The target is a helix-turn-helix transcriptional regulator from Alphaproteobacteria.

Target sequence: MIDLVDEQTACRIIGGESNPIHRSTLWRGINSGRYPRPLKMNQSTNRWRRDELIAVIERAVAERDEQAA

Starting nanobody, numbered sequentially along the chain: QVQLVESGGGLVQAGGSLKVSCAASGRSISIYSMAWFRQAPGKEREFVSGIGVFGYTNYADSVKGRFTISRDNTKNTVSLQMDSLKPEDTAVYYCAAGFFLGDEDISEADVKYWGQGTQVTVSS

The predicted pose of the binder on its target:
């Protein structure tokens, strides 16, 4: 099941519930390919797949663990 | 650890097409950016194409418009479809994986895992 979240929630998923990343950090990451691009539901509405945002975190964990090895 | 094994190389006439594939084992490629490099005789290994975790792609100028990279996380494979092949494309093609961004120029130093390579030979 695909679960969609808004920009504010995307920032909280990536940075943490109590320490969301800033909006500008999100969009720099999107433009660089670090973070997933949103789905455009209409011209003014962007939504992100939660599973893709979780993958950002999983990749960060794997990179940390594989550098330590 | 992930192991990468390329396949699909061979001999093809100029103007022809060939698809090389890379099968990964040990871990899902869903968390890795994937890339293809190639090394022609007497030359340094060079970047060919990359694909990020979220599907962003990049291509070296010399192959842009002729090659198409794709990934299939379900099959744990990455593929390179090579069309309009030229003798200059003759090389050993290497599959690569790492934490680099798939839509940027990639250094060999950014690669975490390499395959053994598959030979592609384009005859005139």
């Amino acid at each position: 099941m695909i679960d969609l979240v808004d920009e504010q929630t995307a920032c909280r998923i990536i940075g943490g519930e109590s320490n969301p990343i800033h909006r500008s950090t999100l969009w720099r990451g999107i433009n660089s390919g670090r973070y997933p691009r949103p789905l455009k539901m209409n011209q003014s509405t962007n939504r992100w797949r939660r599973d893709e945002l979780i993958a950002v975190i999983e990749r960060a964990v794997a990179e940390r663990d594989e550098q330590a090895a | 650890q992930v192991q990468l094994v390329e396949s699909g190389g061979g001999l093809v006439q100029a103007g022809g097409s060939l698809k090389v594939s890379c099968a990964a084992s040990g871990r899902s490629i869903s968390i890795y950016s994937m890339a293809w490099f190639r090394q022609a005789p007497g030359k340094e290994r060079e970047f060919v194409s990359g694909i990020g975790v979220f599907g962003y792609t990049n291509y070296a100028d010399s192959v842009k418009g002729r090659f198409t990279i794709s990934r299939d996380n379900t099959k744990n494979t990455v593929s390179l479809q090579m069309d309009s092949l030229k003798p200059e494309d003759t090389a050993v093609y290497y599959c690569a994986a790492g934490f680099f961004l798939g839509d940027e120029d990639i250094s060999e130093a950014d690669v975490k895992y390499w395959g053994q390579g598959t030979q592609v030979t384009v005859s005139s």

Every structure and outcome here is a computational prediction, and none comes from an assay.

Problem: The starting design is the first template. Its Leu101, in CDR3, rests against the target's Ser32 and Arg34. What does L101Y do?

Solution: Predicted affinity holds steady, so leucine stays. Tyrosine packs on Arg34 and hydrogen-bonds to it, but the binder's Tyr56 loses its bond to the target's Arg37 backbone. Gains and losses may cancel.

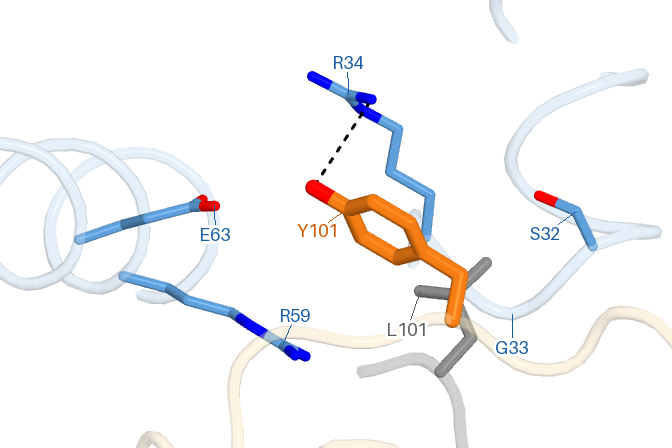
L101Y near the target's Ser32 and Arg34, with the old side chain gray, the new one orange and target residues blue. Throughout, dashed lines are the polar contacts of just the one model drawn; some don't hold up in repeat predictions, and the text doesn't count them.

Problem: Asp103 in CDR3 only grazes the target's Asn31, Ser32 and Gly33. How does D103G fare?

Solution: The change is predicted to be harmless but no help, and is not kept. Glycine makes no lasting contact, which suggests the aspartate contributes little in this template.

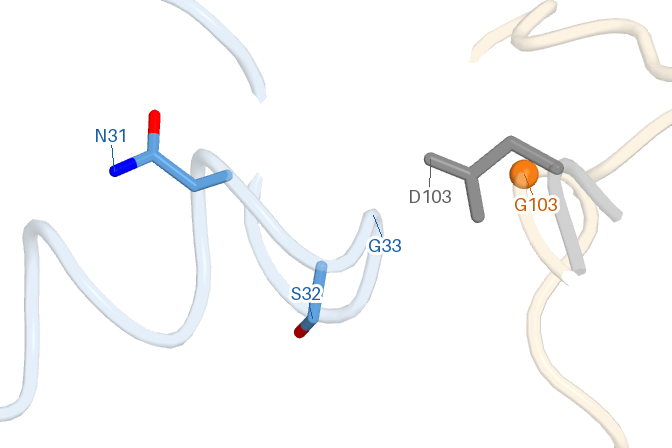
D103G beside the target's Asn31, Ser32 and Gly33.

Problem: Phe54 in CDR2 lies against the target's Arg34, Tyr35, Pro36, Glu52 and Val56. What follows from F54S?

Solution: Computed binding goes down, and the mutant has no reliable pose. A small, polar serine probably cannot cover the patch between loop and helix that the ring occupies.

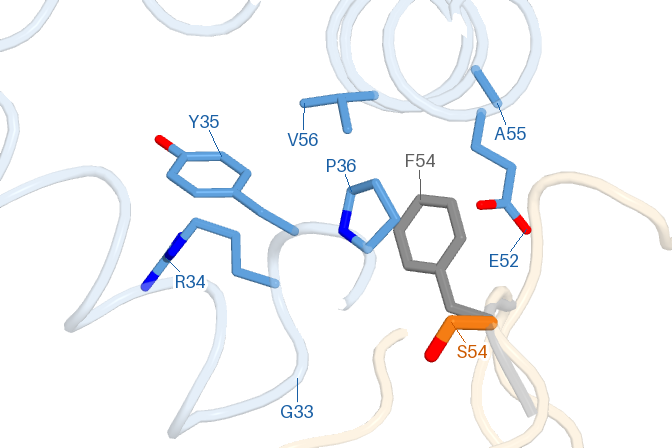
F54S overlaid on the template's pose, among the target's Arg34, Tyr35, Pro36, Glu52 and Val56.

Problem: Next door in CDR2, Val53 packs against the target's Arg59. What is the effect of V53Q?

Solution: Predicted affinity rises, and this mutant becomes the template. Glutamine still lies against Arg59 and reaches the target's Ala55 backbone with a hydrogen bond, while the binder's Ile31 now meets the target's Glu58 and Arg59. This closer hold on the helix seems to outweigh the bonds that the binder's Tyr56 loses to the target's Tyr35 and Arg37 backbone.

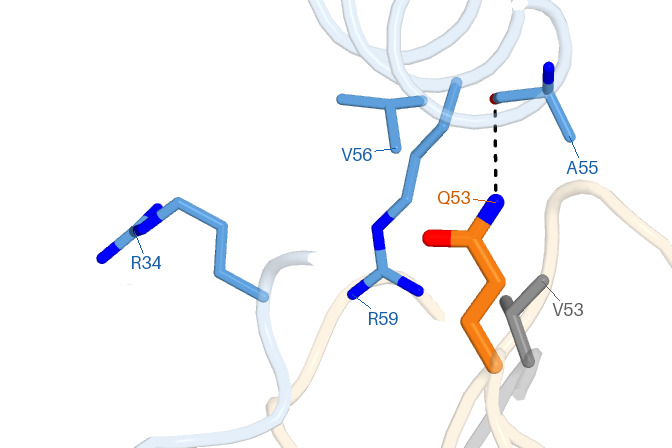
V53Q with the target's Ala55, Val56 and Arg59.

Problem: The binder's Gln53 now bonds to the target's Ala55 backbone and leans on Arg59. What happens with Q53Y?

Solution: The modelled interface deteriorates. Tyrosine packs on both residues without the hydrogen bond, and the binder's Ile31 loses the target's Glu58 and Arg59. A slim, flexible amide apparently fits here better than a ring.

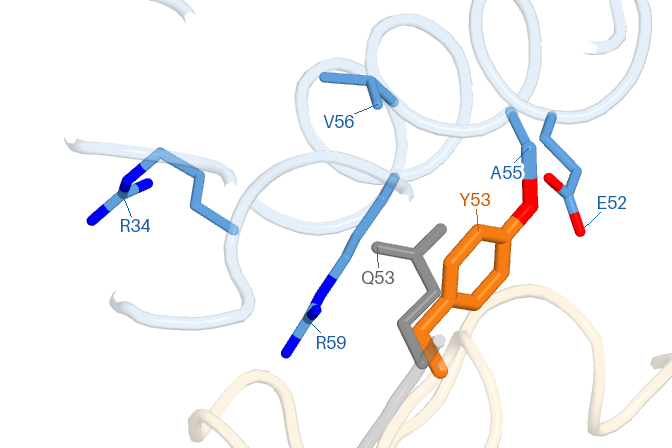
Q53Y near the target's Ala55 and Arg59.

Problem: Ser33 in CDR1 hydrogen-bonds to the target's Arg59. How does S33W compare?

Solution: It is expected to reduce affinity. Tryptophan finds no stable contact, and the binder's Phe99 backbone also loses its bond to Arg59. The binder's Tyr56 lets go of the target's Ile30 and Arg37 too, so the bulky indole may disturb the seating of several loops.

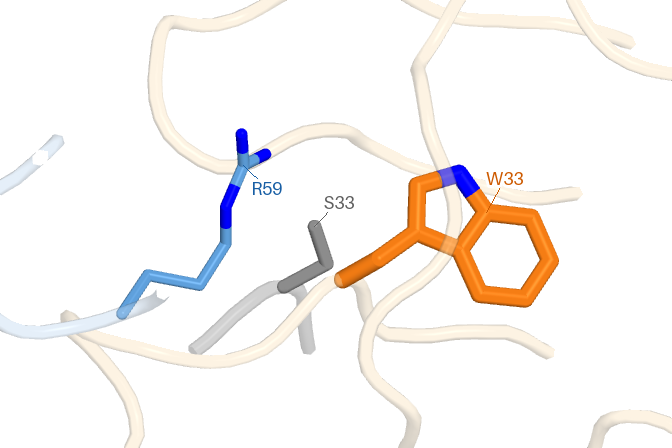
S33W and the target's Arg59.

Problem: In the Gln53 template, the binder's Leu101 packs on the target's Arg34. What does L101Y do in this setting?

Solution: Computed binding is again about level, and leucine remains. Tyrosine bonds to Arg34 and packs on both Arg34 and Arg59. Extra contacts evidently need not bring a predicted gain.

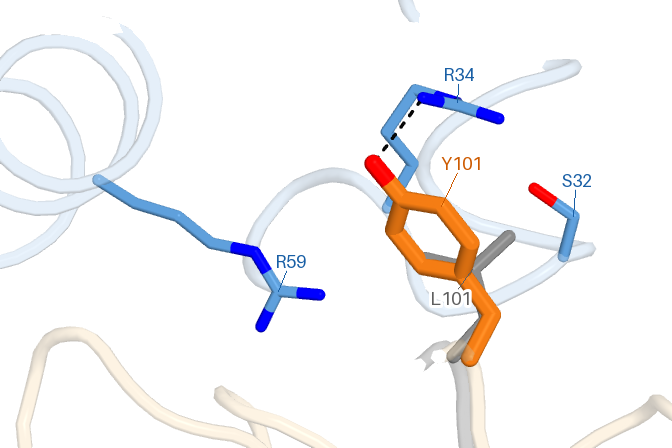
L101Y with the target's Ser32, Arg34 and Arg59.

Problem: Tyr32 in CDR1 hydrogen-bonds to the target's Glu66. What comes of Y32W?

Solution: Predicted affinity falls. Tryptophan merely brushes the target's Arg59, and the bond to Glu66 is gone. The binder's Lys112 loses its hold on Glu66 and Tyr113 stops packing there, so the larger ring may unsettle this cluster.

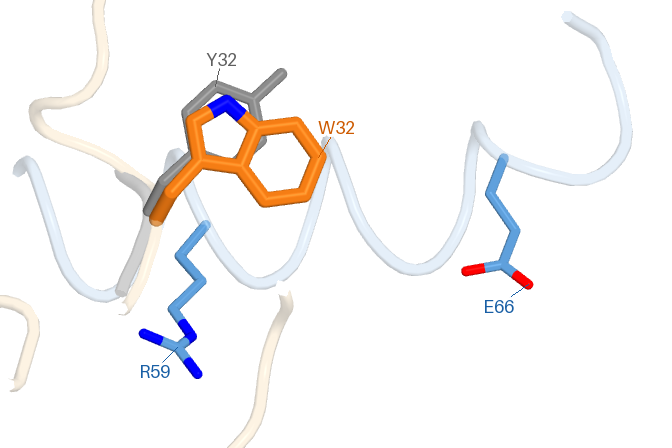
Y32W with the target's Arg59 and Glu66.

Problem: Phe100 in CDR3 bonds to the target's Arg59 through its backbone. Does the mutant F100L behave any differently?

Solution: The change is predicted to be harmful. Leucine has no persistent contact, and the binder's Ser33 and Phe99 lose their bonds to Arg59, although Gln53 gains one. The binder's Lys112 also loses its bond to the target's Glu66. The ring probably shapes the loop so that its backbone can meet the arginine.

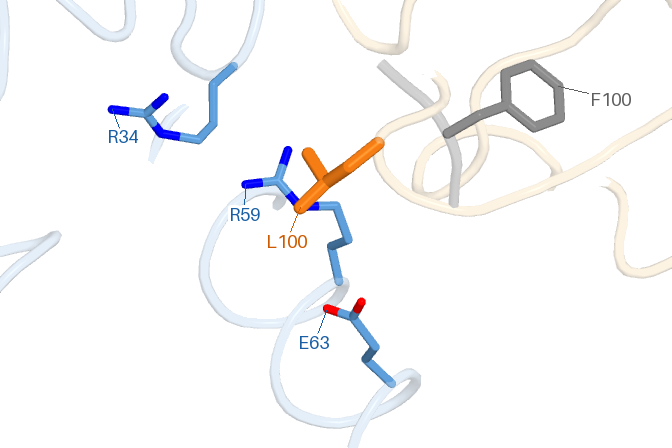
F100L near the target's Arg34, Arg59 and Glu63.

Problem: The binder's Tyr32 still donates its hydrogen bond to the target's Glu66. What about Y32L?

Solution: Predicted affinity hardly moves, and the template keeps tyrosine. Leucine only skims the target's Arg59, and neither it nor the binder's Lys112 holds Glu66. Those contacts therefore look dispensable, and their loss alone cannot explain the tryptophan result.

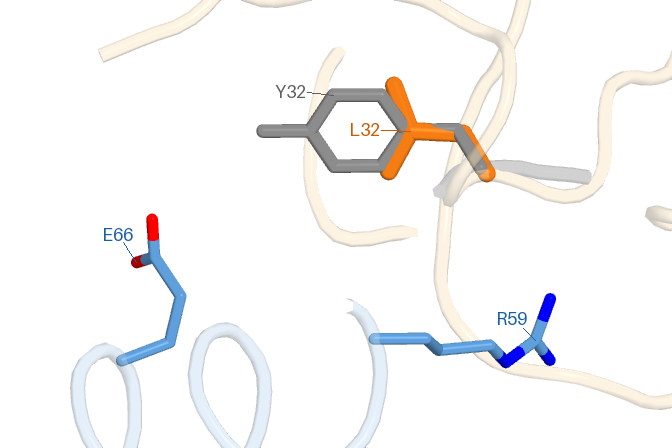
Y32L with the target's Arg59 and Glu66.

Problem: The binder's Phe54 covers the target's Arg34, Tyr35, Pro36, Glu52 and Val56. How does F54L turn out?

Solution: Computed binding goes down sharply, with no dependable pose to inspect. Hydrophobicity alone seems insufficient, perhaps because a branched chain cannot reproduce the ring's broad, flat face.

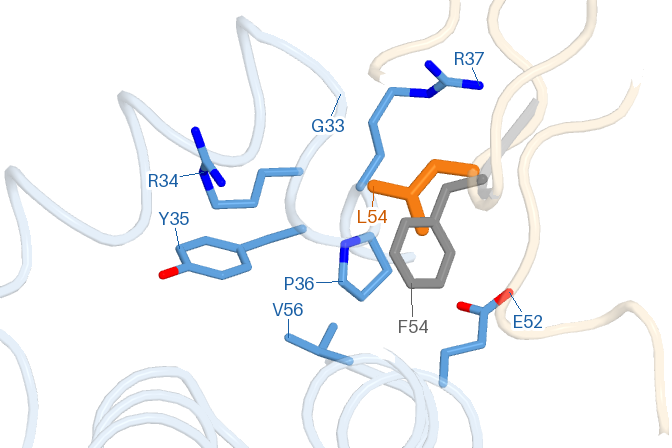
F54L superimposed on the template's pose, near the target's Arg34, Tyr35, Pro36 and Val56.

Problem: Back in CDR1, Tyr32 offers its hydroxyl to the target's Glu66. What does Y32N bring?

Solution: This change is expected to reduce affinity. Asparagine makes no regular contact, though the binder's Gln53 gains a bond to the target's Arg59. Since leucine is tolerated and tryptophan is not, the position may need hydrophobic bulk of moderate size.

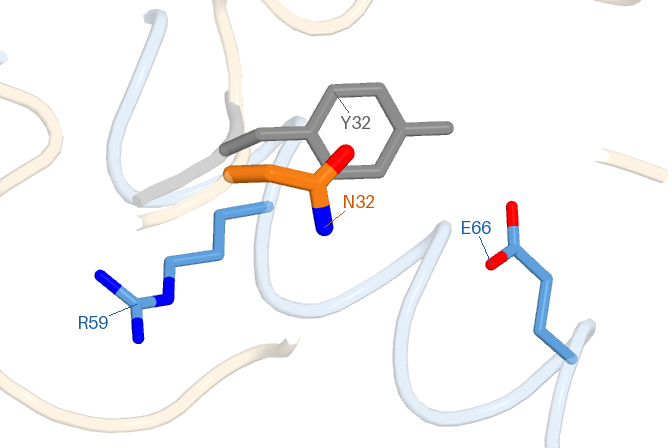
Y32N with the target's Arg59 and Glu66.

Problem: Gly98 in CDR3 makes only glancing contact with the target's Arg59. What is the result of G98A?

Solution: The modelled interface deteriorates severely, and no trustworthy pose emerges. Direct contacts do not explain this. Glycine may permit a backbone shape, or a tight fit within the nanobody, that even a methyl group spoils.

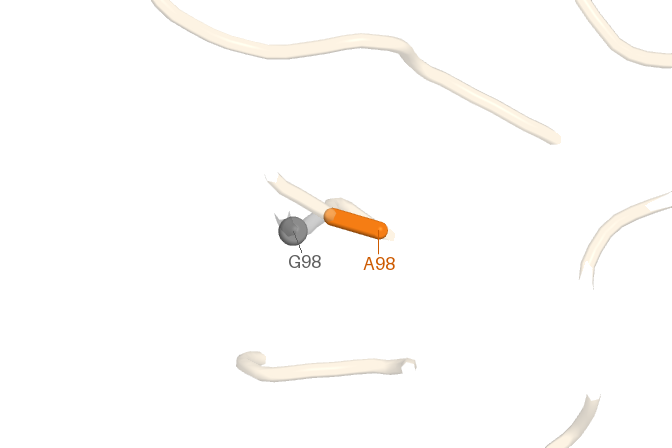
G98A, with no target residue near enough to be drawn.

Problem: The binder's Phe54 sits on the patch formed by the target's Arg34, Tyr35, Pro36, Glu52 and Val56. What does F54Y do there?

Solution: Predicted affinity falls steeply, and the mutant's placement is uncertain. The added hydroxyl may lack room or a bonding partner. Together with serine and leucine, this suggests a site closely matched to phenylalanine.

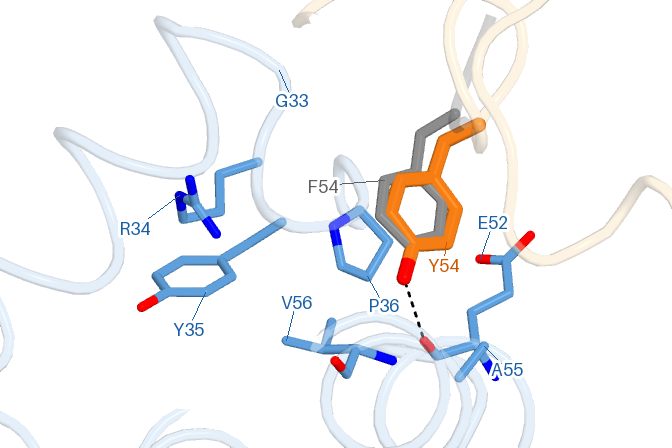
F54Y among the target's Arg34, Tyr35, Pro36, Glu52 and Val56.

Problem: Ile31 in CDR1 packs against the target's Glu58 and Arg59. How does I31V fare?

Solution: Computed binding goes up, and Val31 joins Gln53 in the template. Valine keeps that packing and also touches the target's Ala62. Being a carbon smaller, it may let the loop settle closer to the helix.

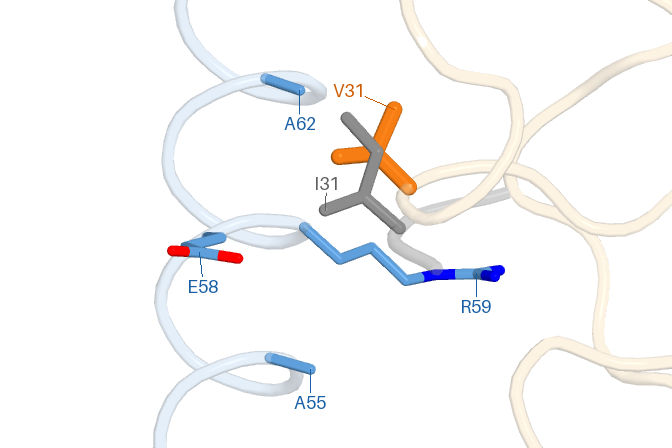
I31V beside the target's Glu58, Arg59 and Ala62.

Problem: The backbone of the binder's Phe100 bonds to the target's positively charged Arg59. What happens with F100E?

Solution: The modelled interface deteriorates. Glutamate forms no salt bridge or other stable contact, and the binder's Ser33 loses its bond to Arg59. An opposite charge apparently cannot replace the ring's support of the loop.

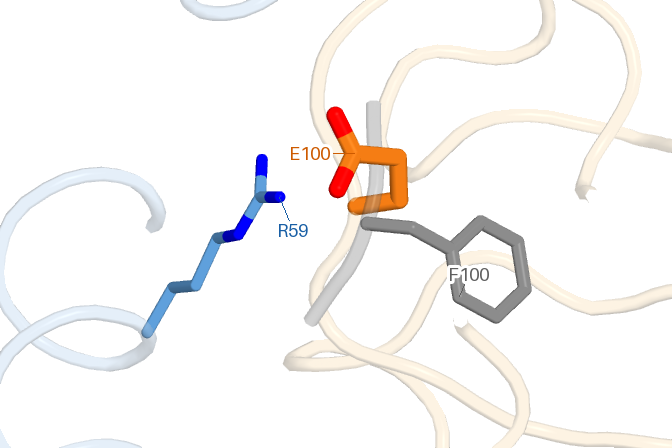
F100E and the target's Arg59.

Problem: Gly102 in CDR3 has no consistent contact with the target. What is the effect of G102Q?

Solution: It is predicted to be helpful, and Gln102 enters the template. Glutamine only grazes the target's Ser32, too little to explain the gain. Replacing a flexible glycine might steady the loop.

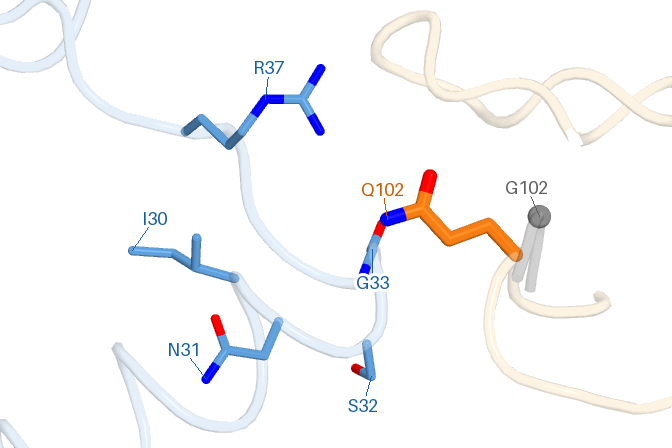
G102Q near the target's Asn31, Ser32 and Gly33.

Problem: In this template too, the binder's Phe100 holds the target's Arg59 by a backbone bond. What follows from F100V?

Solution: Computed binding goes down a long way. Valine just brushes the target's Arg34, which the binder's Leu101 releases, and the binder's positions 33, 99 and 100 lose their bonds to Arg59. New contacts from the binder's Gln53 to Arg59 and Arg27 to the target's Ala62 do not compensate. As with leucine and glutamate, removing the ring seems to disrupt the arrangement around Arg59.

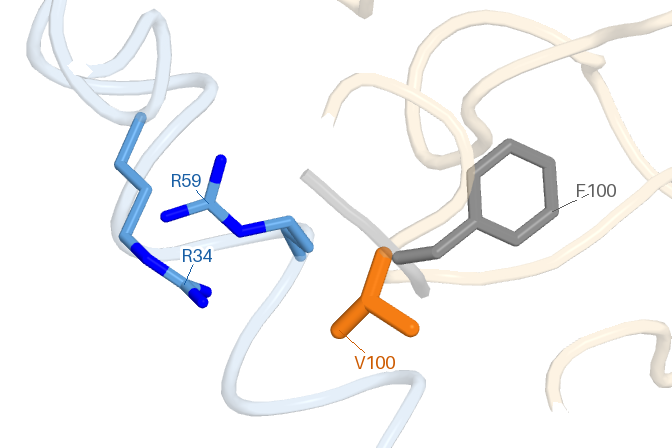
F100V with the target's Arg34 and Arg59.

Problem: Ser30 in CDR1 makes no lasting contact with the target. What does S30R do?

Solution: Predicted affinity is essentially unchanged, so serine stays. Arginine forms a salt bridge with the target's Glu58, but at the edge of the interface this may barely repay the cost of displacing water and fixing a long side chain.

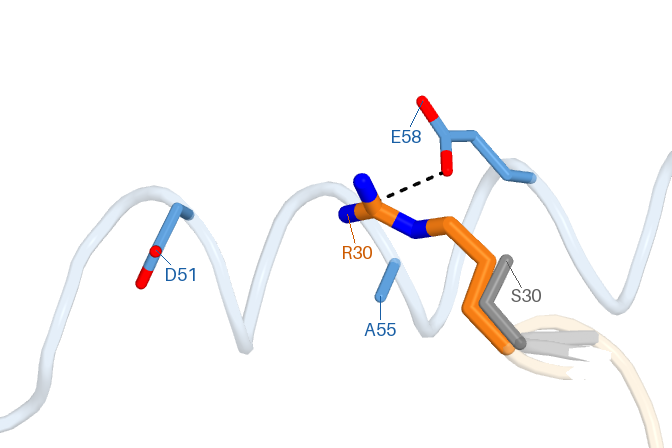
S30R near the target's Asp51, Ala55 and Glu58.

The best design overall carries I31V/V53Q/G102Q. Its computed binding is far better than that of the start, and its modelled interface is of moderate confidence.

Final sequence: QVQLVESGGGLVQAGGSLKVSCAASGRSISVYSMAWFRQAPGKEREFVSGIGQFGYTNYADSVKGRFTISRDNTKNTVSLQMDSLKPEDTAVYYCAAGFFLQDEDISEADVKYWGQGTQVTVSS

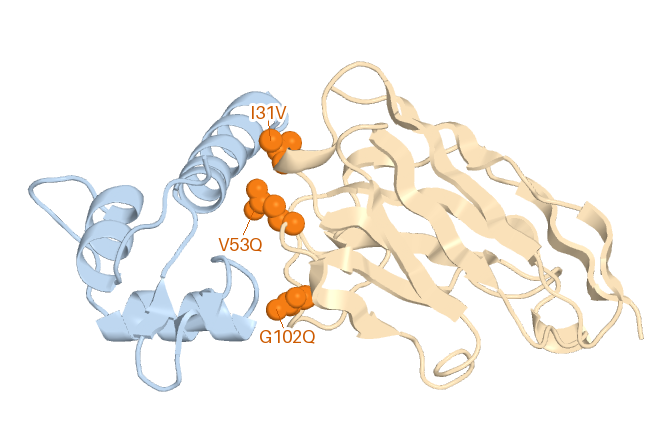
The whole final complex, with the target pale blue, the binder pale orange and the side chains changed by I31V/V53Q/G102Q as orange spheres.

The predictions favor a binder built around the target's Arg59 and the patch between its Arg34–Pro36 loop and its Glu52–Val56 helix. That patch wants phenylalanine at binder position 54. Arg59 is held by the binder's small Ser33 and the backbone of Phe99 and Phe100, an arrangement that appears to need the ring at 100 and glycine at 98. Along the target's helix, a compact valine at binder position 31 and a backbone-bonding glutamine at 53 are preferred, and in CDR3 glutamine beats glycine at 102 for less clear reasons.

The target's Glu66 is met by the binder's Arg27, Tyr32, Phe99, Lys112 and Tyr113, though leucine serves about as well at 32. Binder positions 30, 101 and 103 tolerate the changes tried, without predicted reward for an added hydrogen bond or salt bridge. The predictions argue against replacing the binder's Phe54, Gly98 or Phe100, against bulky rings at 33 and 53, and against tryptophan or asparagine at 32.